# Fitting a nanobody to an arginine and a strand edge on a phage protein

An arginine marks this site on an HK97 gp10 family phage protein from Gammaproteobacteria. Its positive charge lies near an exposed strand edge, and beyond that runs a helix with a greasy face. A nanobody spanning all three was varied a few substitutions at a time, and each variant was compared with the baseline, the best design up to that point. All structures and outcomes came from computation, and none from experiment.

The target: MQISMQSDIDKAIKQLGALGKQVPFAASVAINQTVKDIQKVEQAAIKRELDKPTPSTVKGIRVSRSSKRKLVGTVFIIPHIDKFLKYQIEGGTRPPRSKAEAVPVSIRLNKYGNIPGRRQGKLAKLLTRPDTFSATIRGVAGIWQRGKGRNRNRVTLLVAYEKETKYSPAFKFYEHAERTTAKRWHRNFNKALSAAIRTAR

The starting nanobody: DVQLVESGGGVVQPGGSLRLSCVASGYTSRIASYGWYRQAPGKEREKVAHIVPGIGAFYADSAKGRFTISRDESKNTVYLQMNSLRPEDTAAYYCRANLDGSIAEYWGQGTLVTVSS

The two are predicted to dock like this:
Amino acid sequence: MQISMQSDIDKAIKQLGALGKQVPFAASVAINQTVKDIQKVEQAAIKRELDKPTPSTVKGIRVSRSSKRKLVGTVFIIPHIDKFLKYQIEGGTRPPRSKAEAVPVSIRLNKYGNIPGRRQGKLAKLLTRPDTFSATIRGVAGIWQRGKGRNRNRVTLLVAYEKETKYSPAFKFYEHAERTTAKRWHRNFNKALSAAIRTAR
Amino acid sequence: DVQLVESGGGVVQPGGSLRLSCVASGYTSRIASYGWYRQAPGKEREKVAHIVPGIGAFYADSAKGRFTISRDESKNTVYLQMNSLRPEDTAAYYCRANLDGSIAEYWGQGTLVTVSS
């Protein structure tokens, strides 16, 4: 009679032990599926919420997977995409860049269209050269250099003037992640747990 | 075509002052910037000053602290105020205008500045 009771208790402990190990594994599988679901939603949202996003921008949404020992999954934006995409998420003022011609150098104007004081010496060097001038040519405002001899009718852009770009928040990155987690987590967990229980026996 | 007419040259003693003027007419697009140049006998033409409306005025090292370029938009006129004149400032002075959307070169006829005792 006592041996029979110990055997039943030992069997129950083994069953609880096997089931207990499946919970961290199922959680890991569910986390990994949920971060993939978020990634898909974020990539679709980029195409919908941004104007003509590049393939590199869309692929910049990455995931870091969990394991049964570390039950943390992450959806993140890779650093060189984040430099630009953060203004679309949070808003703010992006520093200007040159877009025209094969320009080796650009000079940022302030919000009033003026040159910052530390840049004045560089501009003075360029604008006091005899063959340089400031104008808008072929749609680019900047400092131009005139060609010599037979190339007198050619002008080369030395420096482009740039303006700051102000952004309003357009990409709802955090909202999409929260909504997708709320919609998908319990379903993904139940599916992963059911599958893990089936294979544990 | 753009016409540029310089005036205000003359004979002055060392340490004296002159004010040059350049009146622009006949332009079909916006004048983006102006320059003052000079050419002494037997020498190459050099840029003395450049003014870019809305951005600033810029000077060659030989002119800094002594010359001031300025613009009167209402008269389409650019000025060169020359102070503390030296004999090496003796030259023909030329105005130049740069137009948006054009690479054409427009020069005035020049005005002579002589600095001598």

Residues are numbered sequentially along each chain, with no antibody numbering scheme. Substitutions are always in the binder.

## CDR3 and CDR2 along the strand

With valine 52 to histidine, asparagine 98 to aspartate and leucine 99 to glycine, the binder's predicted hold was unchanged. His52 lay against target Ser134, as valine had, and position 99 stayed peripheral. Asp98 kept its contact with target Phe133 and added a salt bridge to Arg146, but the set brought no net gain and was dropped.

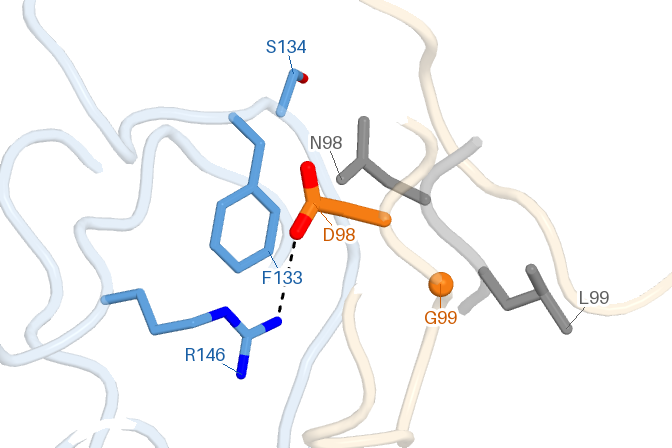
Asparagine 98 to aspartate and leucine 99 to glycine near target Phe133, Ser134 and Arg146, with old side chains gray, new ones orange and target residues blue. In every panel, a dashed line is a polar contact in that particular model; the text counts only contacts that most of the models share.

Substituting aspartate 100 to glutamate and serine 102 to aspartate reduced predicted affinity. Asp100 had hydrogen bonded to the backbone of target Thr136, while Ser102 only grazed target Ile137. The variant had no reliable binding pose, perhaps because glutamate was too long for that backbone bond.

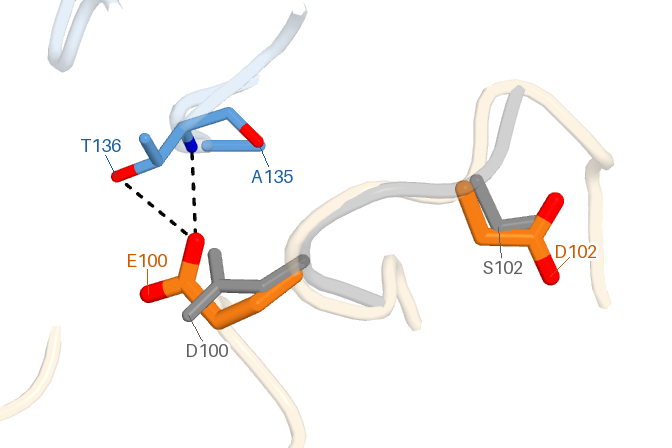
Aspartate 100 to glutamate and serine 102 to aspartate beside target Ala135 and Thr136.

Next came histidine 50 to proline with asparagine 98 to aspartate, predicted to bind more tightly and adopted as the baseline. Pro50 kept histidine's contact with target Leu127 but gave up Phe133, which Asp98 still touched. Binder Lys47 gained a hydrogen bond to target Thr132, and the backbone of binder Ala104 gained one to Arg146. A compact, nonpolar ring may suit the neighbouring leucine, though proline was not tested alone.

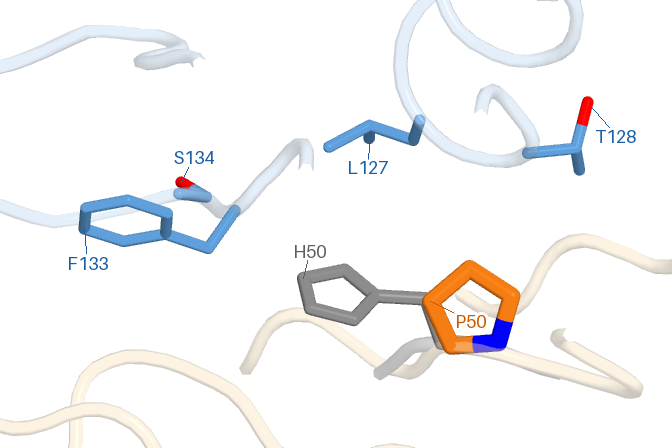
Histidine 50 to proline near target Leu127, Thr128, Phe133 and Ser134.

## The helix face and the CDR3 loop

With phenylalanine 58 to leucine, aspartate 100 to asparagine and glycine 101 to valine, the modelled hold loosened sharply. Phe58 had covered Gln120, Leu123, Ala124 and Leu127 on the target helix, and Gly101 had paired backbone to backbone with target Thr136. The variant could not be placed reliably; shrinking the ring or crowding the glycine's position could each be responsible.

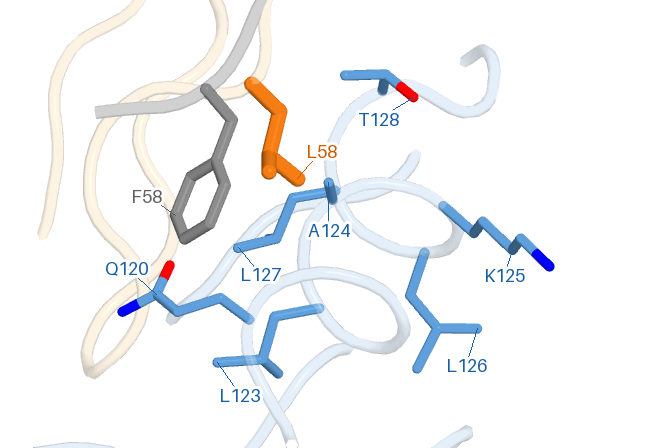
Phenylalanine 58 to leucine, overlaid on the baseline's pose, by target Gln120, Leu123, Ala124 and Leu127.

Substituting proline 50 to threonine, aspartate 100 to leucine and glutamate 105 to tryptophan greatly reduced predicted affinity, leaving no dependable pose. Leucine's side chain cannot hydrogen bond to target Thr136, and tryptophan cannot replace Glu105's salt bridge to target Arg152. Proline's contact with target Leu127 was also at stake, so the cause is unresolved.

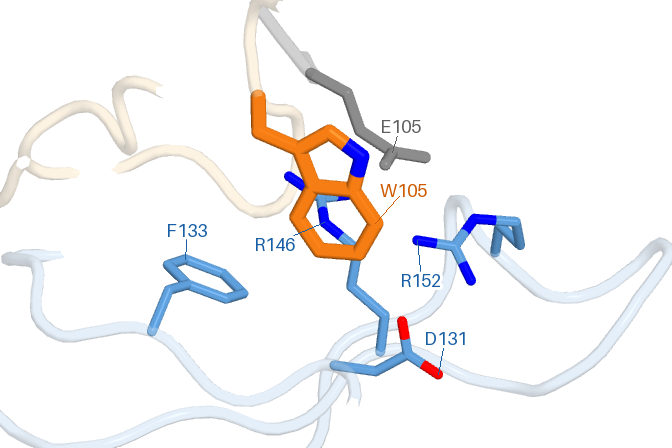
Glutamate 105 to tryptophan, overlaid on the baseline's pose, near target Arg146 and Arg152.

Serine 33 to aspartate, serine 102 to aspartate and isoleucine 103 to proline gave a binder predicted to match the baseline, which stayed. Asp33 preserved the hydrogen bond to target Ser134's backbone and added contact with Phe133. Pro103 lost target Ile137 and Asn153 but kept Val155 and the backbone bond to Arg146. Asp102 was accommodated at the margin, pointing to Glu100 as the likelier problem earlier.

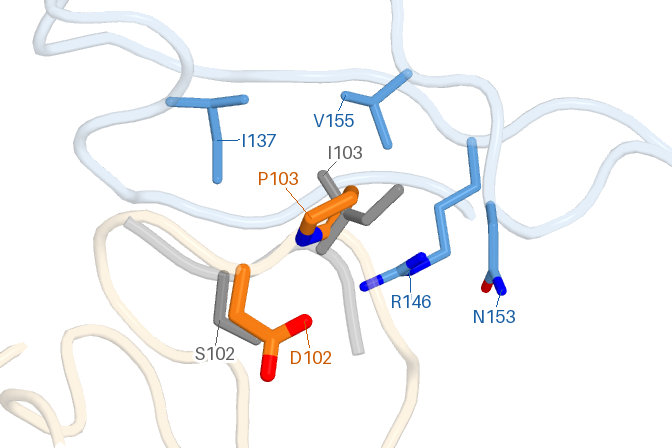
Isoleucine 103 to proline and serine 102 to aspartate by target Ile137, Arg146, Asn153 and Val155.

With aspartate 100 to isoleucine and isoleucine 103 to valine, the computed hold became much looser and the pose uncertain. Position 103 had just tolerated proline, so the likelier cause was putting a greasy side chain where aspartate had bonded to target Thr136.

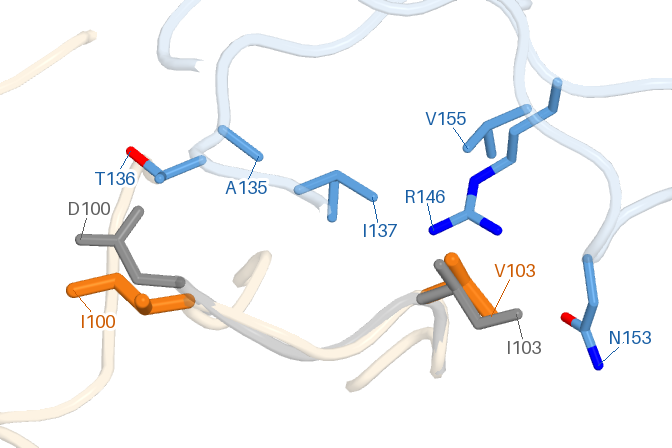
Isoleucine 103 to valine and aspartate 100 to isoleucine near target Thr136, Ile137 and Val155.

## The hydrophobic patches and their polar neighbours

The substitutions isoleucine 55 to leucine, phenylalanine 58 to tyrosine and serine 102 to glutamate were neutral for predicted affinity and were not kept. Leu55 nestled against target Ile115 and Tyr161, as isoleucine had. Tyr58 retained the helix contacts and added a hydrogen bond to target Gln120, while Glu102 remained peripheral.

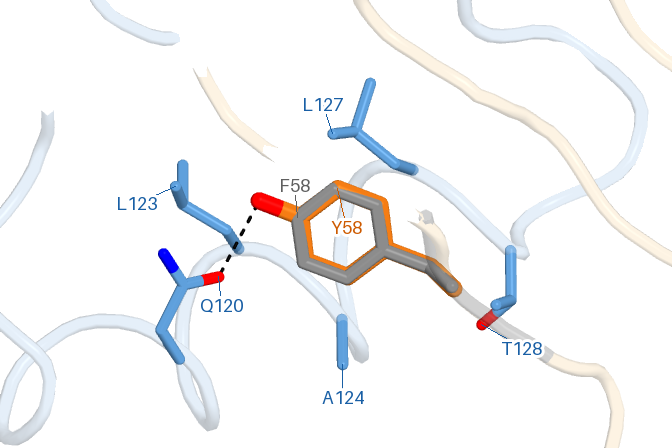
Phenylalanine 58 to tyrosine against target Gln120, Leu123, Ala124 and Leu127.

Serine 33 to alanine, glycine 54 to phenylalanine and aspartate 100 to isoleucine produced a far looser binder in the prediction, with no trustworthy pose. The side chains at 33 and 100 could no longer hydrogen bond to the target strand. A bulky ring also arrived where glycine had skimmed target Gly113 and Asn114, possibly compounding the loss.

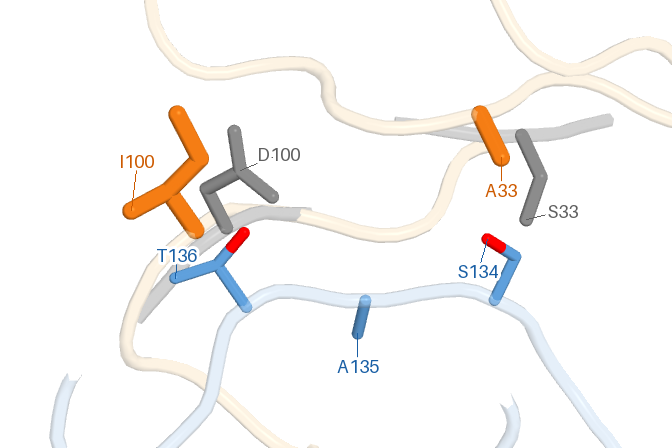
Aspartate 100 to isoleucine and serine 33 to alanine along target Ser134, Ala135 and Thr136.

With aspartate 98 to asparagine and leucine 99 to methionine, the predicted hold stayed level, and the baseline stood. Asn98 still met target Phe133, and Met99, like leucine, only brushed target Ala135 and Ile137. That suggests the charge at 98 mattered little, and that Pro50 supplied more of the earlier gain.

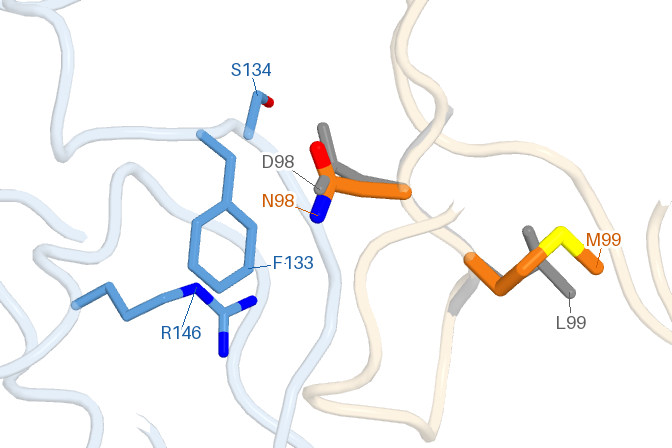
Aspartate 98 to asparagine and leucine 99 to methionine near target Phe133, Ser134 and Arg146.

Substituting serine 102 to isoleucine and glutamate 105 to tryptophan reduced predicted affinity and left the pose unsettled. Ser102 had contributed little contact, whereas Glu105 had rested on target Arg146 and paired with Arg152. Losing an acid beside those arginines is the more plausible explanation.

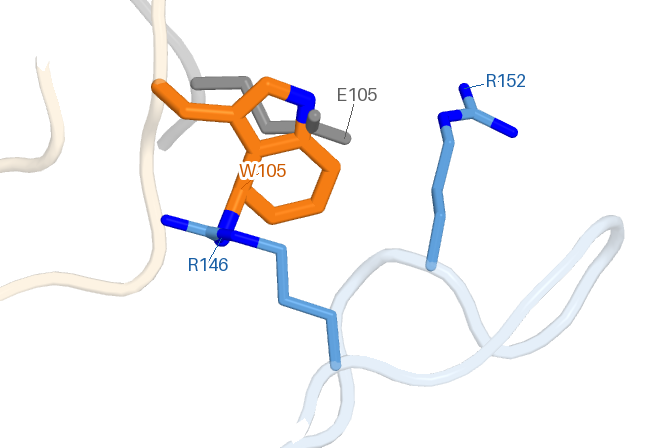
Glutamate 105 to tryptophan beside target Arg146 and Arg152.

Serine 33 to phenylalanine, isoleucine 55 to threonine and aspartate 98 to proline were predicted to bind much more loosely, with no reliable placement. Phenylalanine lacks the hydroxyl that had met target Ser134, threonine offers less nonpolar surface to target Ile115 and Tyr161, and proline may distort the loop by target Phe133. Their effects could not be separated.

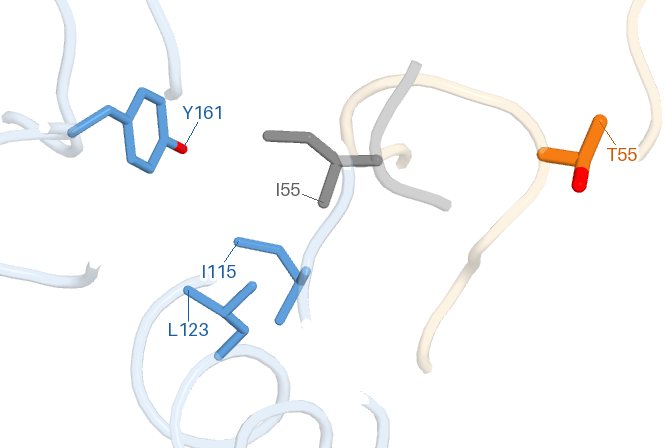
Isoleucine 55 to threonine, overlaid on the baseline's pose, near target Ile115, Leu123 and Tyr161.

## Position 58 on the helix

With serine 33 to asparagine and phenylalanine 58 to leucine, the modelled hold loosened greatly and no convincing pose emerged. The similarly sized aspartate had been tolerated at 33, so suspicion falls mainly on losing the broad ring over the target helix.

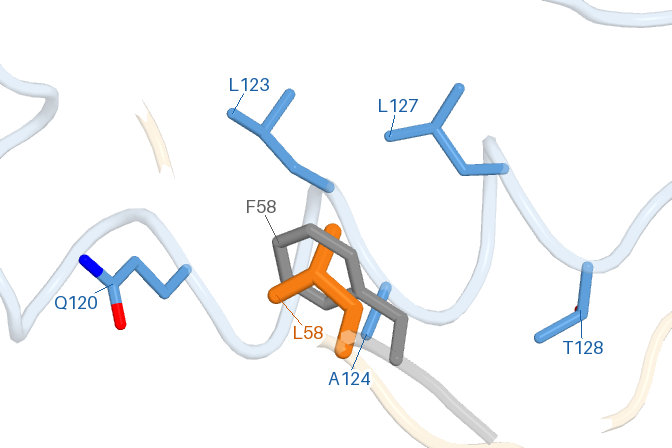
Phenylalanine 58 to leucine by target Gln120, Leu123, Ala124 and Leu127.

The substitutions serine 33 to aspartate, phenylalanine 58 to tyrosine and aspartate 98 to asparagine were neutral for predicted affinity and were set aside. Asp33 again bonded to target Ser134, and Asn98 stayed on target Phe133. Tyr58 again covered the helix and reached target Gln120, suggesting that the ring mattered more than the added hydroxyl.

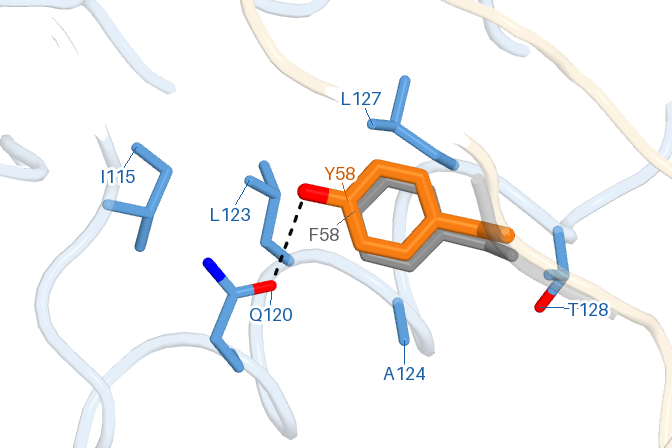
Phenylalanine 58 to tyrosine near target Ile115, Gln120, Leu123 and Leu127.

Phenylalanine 58 to leucine, glycine 101 to aspartate and isoleucine 103 to threonine made a looser predicted binder than the baseline. Leu58 reached target Ala124 and Leu127 but lost Gln120 and Leu123. Asp101 preserved the backbone pairing with target Thr136, and Thr103 traded contact with target Ile137 for a hydrogen bond to Asn153's backbone. Thinner coverage of the helix probably contributed to the decline.

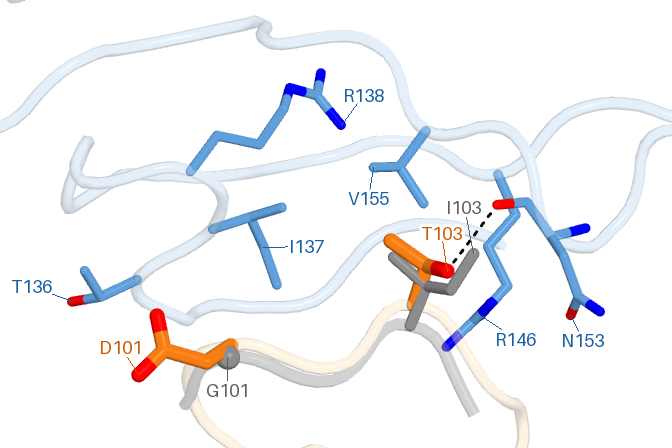
Isoleucine 103 to threonine and glycine 101 to aspartate near target Thr136, Ile137, Asn153 and Val155.

## The strand edge and the arginines

With serine 33 to threonine, isoleucine 55 to leucine and aspartate 100 to asparagine, the predicted hold tightened, and this became the baseline. Thr33 and Asn100 kept the bonds to the backbone of target Ser134 and Thr136, and Leu55 stayed against target Ile115 and Tyr161. Binder Asp98 gained a salt bridge to Arg146, but neutral variants had formed it too, so the contacts do not explain the gain. Position 100 evidently did not need a charge.

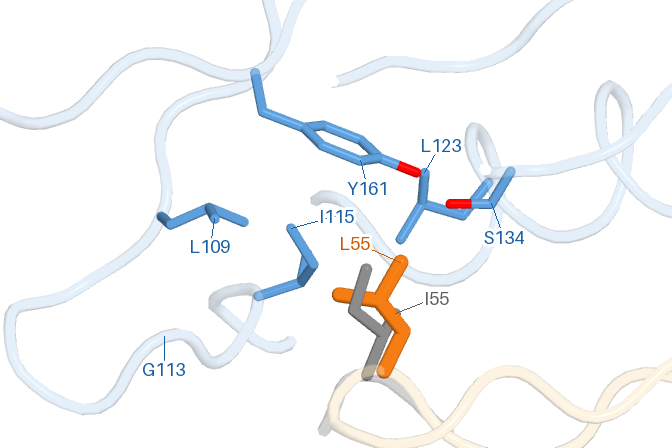
Isoleucine 55 to leucine among target Ile115, Leu123, Ser134 and Tyr161.

Substituting arginine 96 to glutamate, isoleucine 103 to proline and alanine 104 to proline enhanced predicted affinity, and all were kept. Arg96 had sat close to target Arg146 and Arg152; Glu96 made no steady contact but presumably relieved that repulsion. Pro103 kept the backbone bond to Arg146 and contact with target Asn153, while Pro104 lost alanine's bond to Arg146. Binder Glu105 now formed salt bridges with both arginines. The prolines may also have stiffened the loop, but no substitution was isolated.

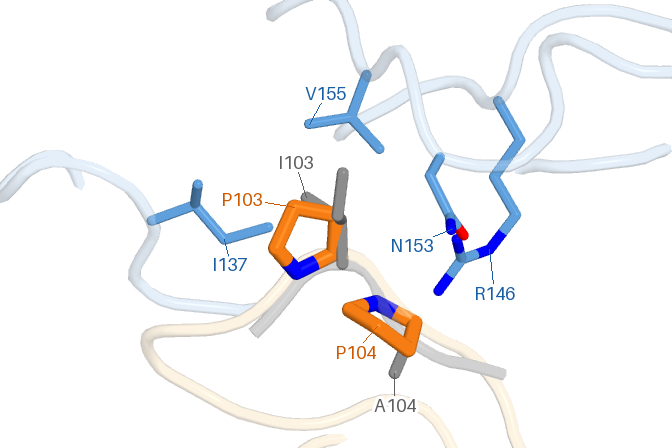
Isoleucine 103 to proline and alanine 104 to proline near target Ile137, Arg146, Asn153 and Val155.

## What this target wants

That last variant was the best overall, predicted to bind far better than the start, with moderate confidence in its interface. It carried Thr33, Pro50, Leu55, Glu96, Asp98, Asn100, Pro103 and Pro104.

The final nanobody: DVQLVESGGGVVQPGGSLRLSCVASGYTSRIATYGWYRQAPGKEREKVAPIVPGLGAFYADSAKGRFTISRDESKNTVYLQMNSLRPEDTAAYYCEADLNGSPPEYWGQGTLVTVSS

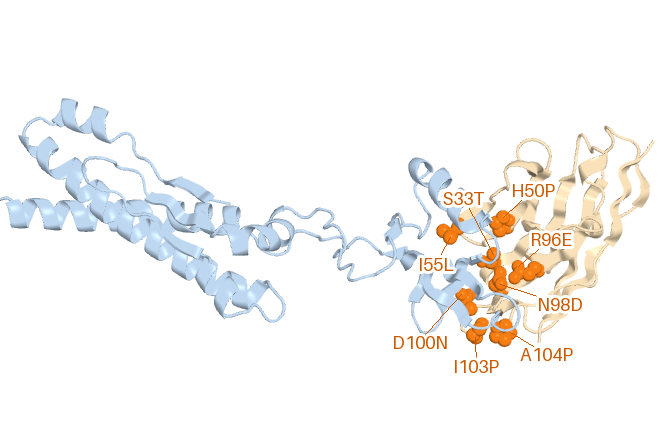
The final complex, with the target pale blue, the binder pale orange and side chains that differ from the start as orange spheres.

Along the strand edge, the predictions favor short polar side chains that bond to the target's backbone: threonine, serine or aspartate at binder position 33, and asparagine or aspartate at 100. Backbone bonds from binder residues 101 and 103, and Lys47's grip near the end of the helix, complete the polar framework.

On the nonpolar surfaces, they favor an aromatic ring at 58 over the target helix, proline at 50 beside target Leu127, and leucine or isoleucine at 55 against target Ile115 and Tyr161. Near target Arg146 and Arg152, they favor glutamate at 105 and, more tentatively, removing the positive charge at 96. Binder positions 99 and 102 appear forgiving.

The choices to avoid are glutamate or a greasy side chain at 100, leucine at 58 and tryptophan at 105. Each was tested only alongside other substitutions, but every variant carrying one was predicted to bind more weakly.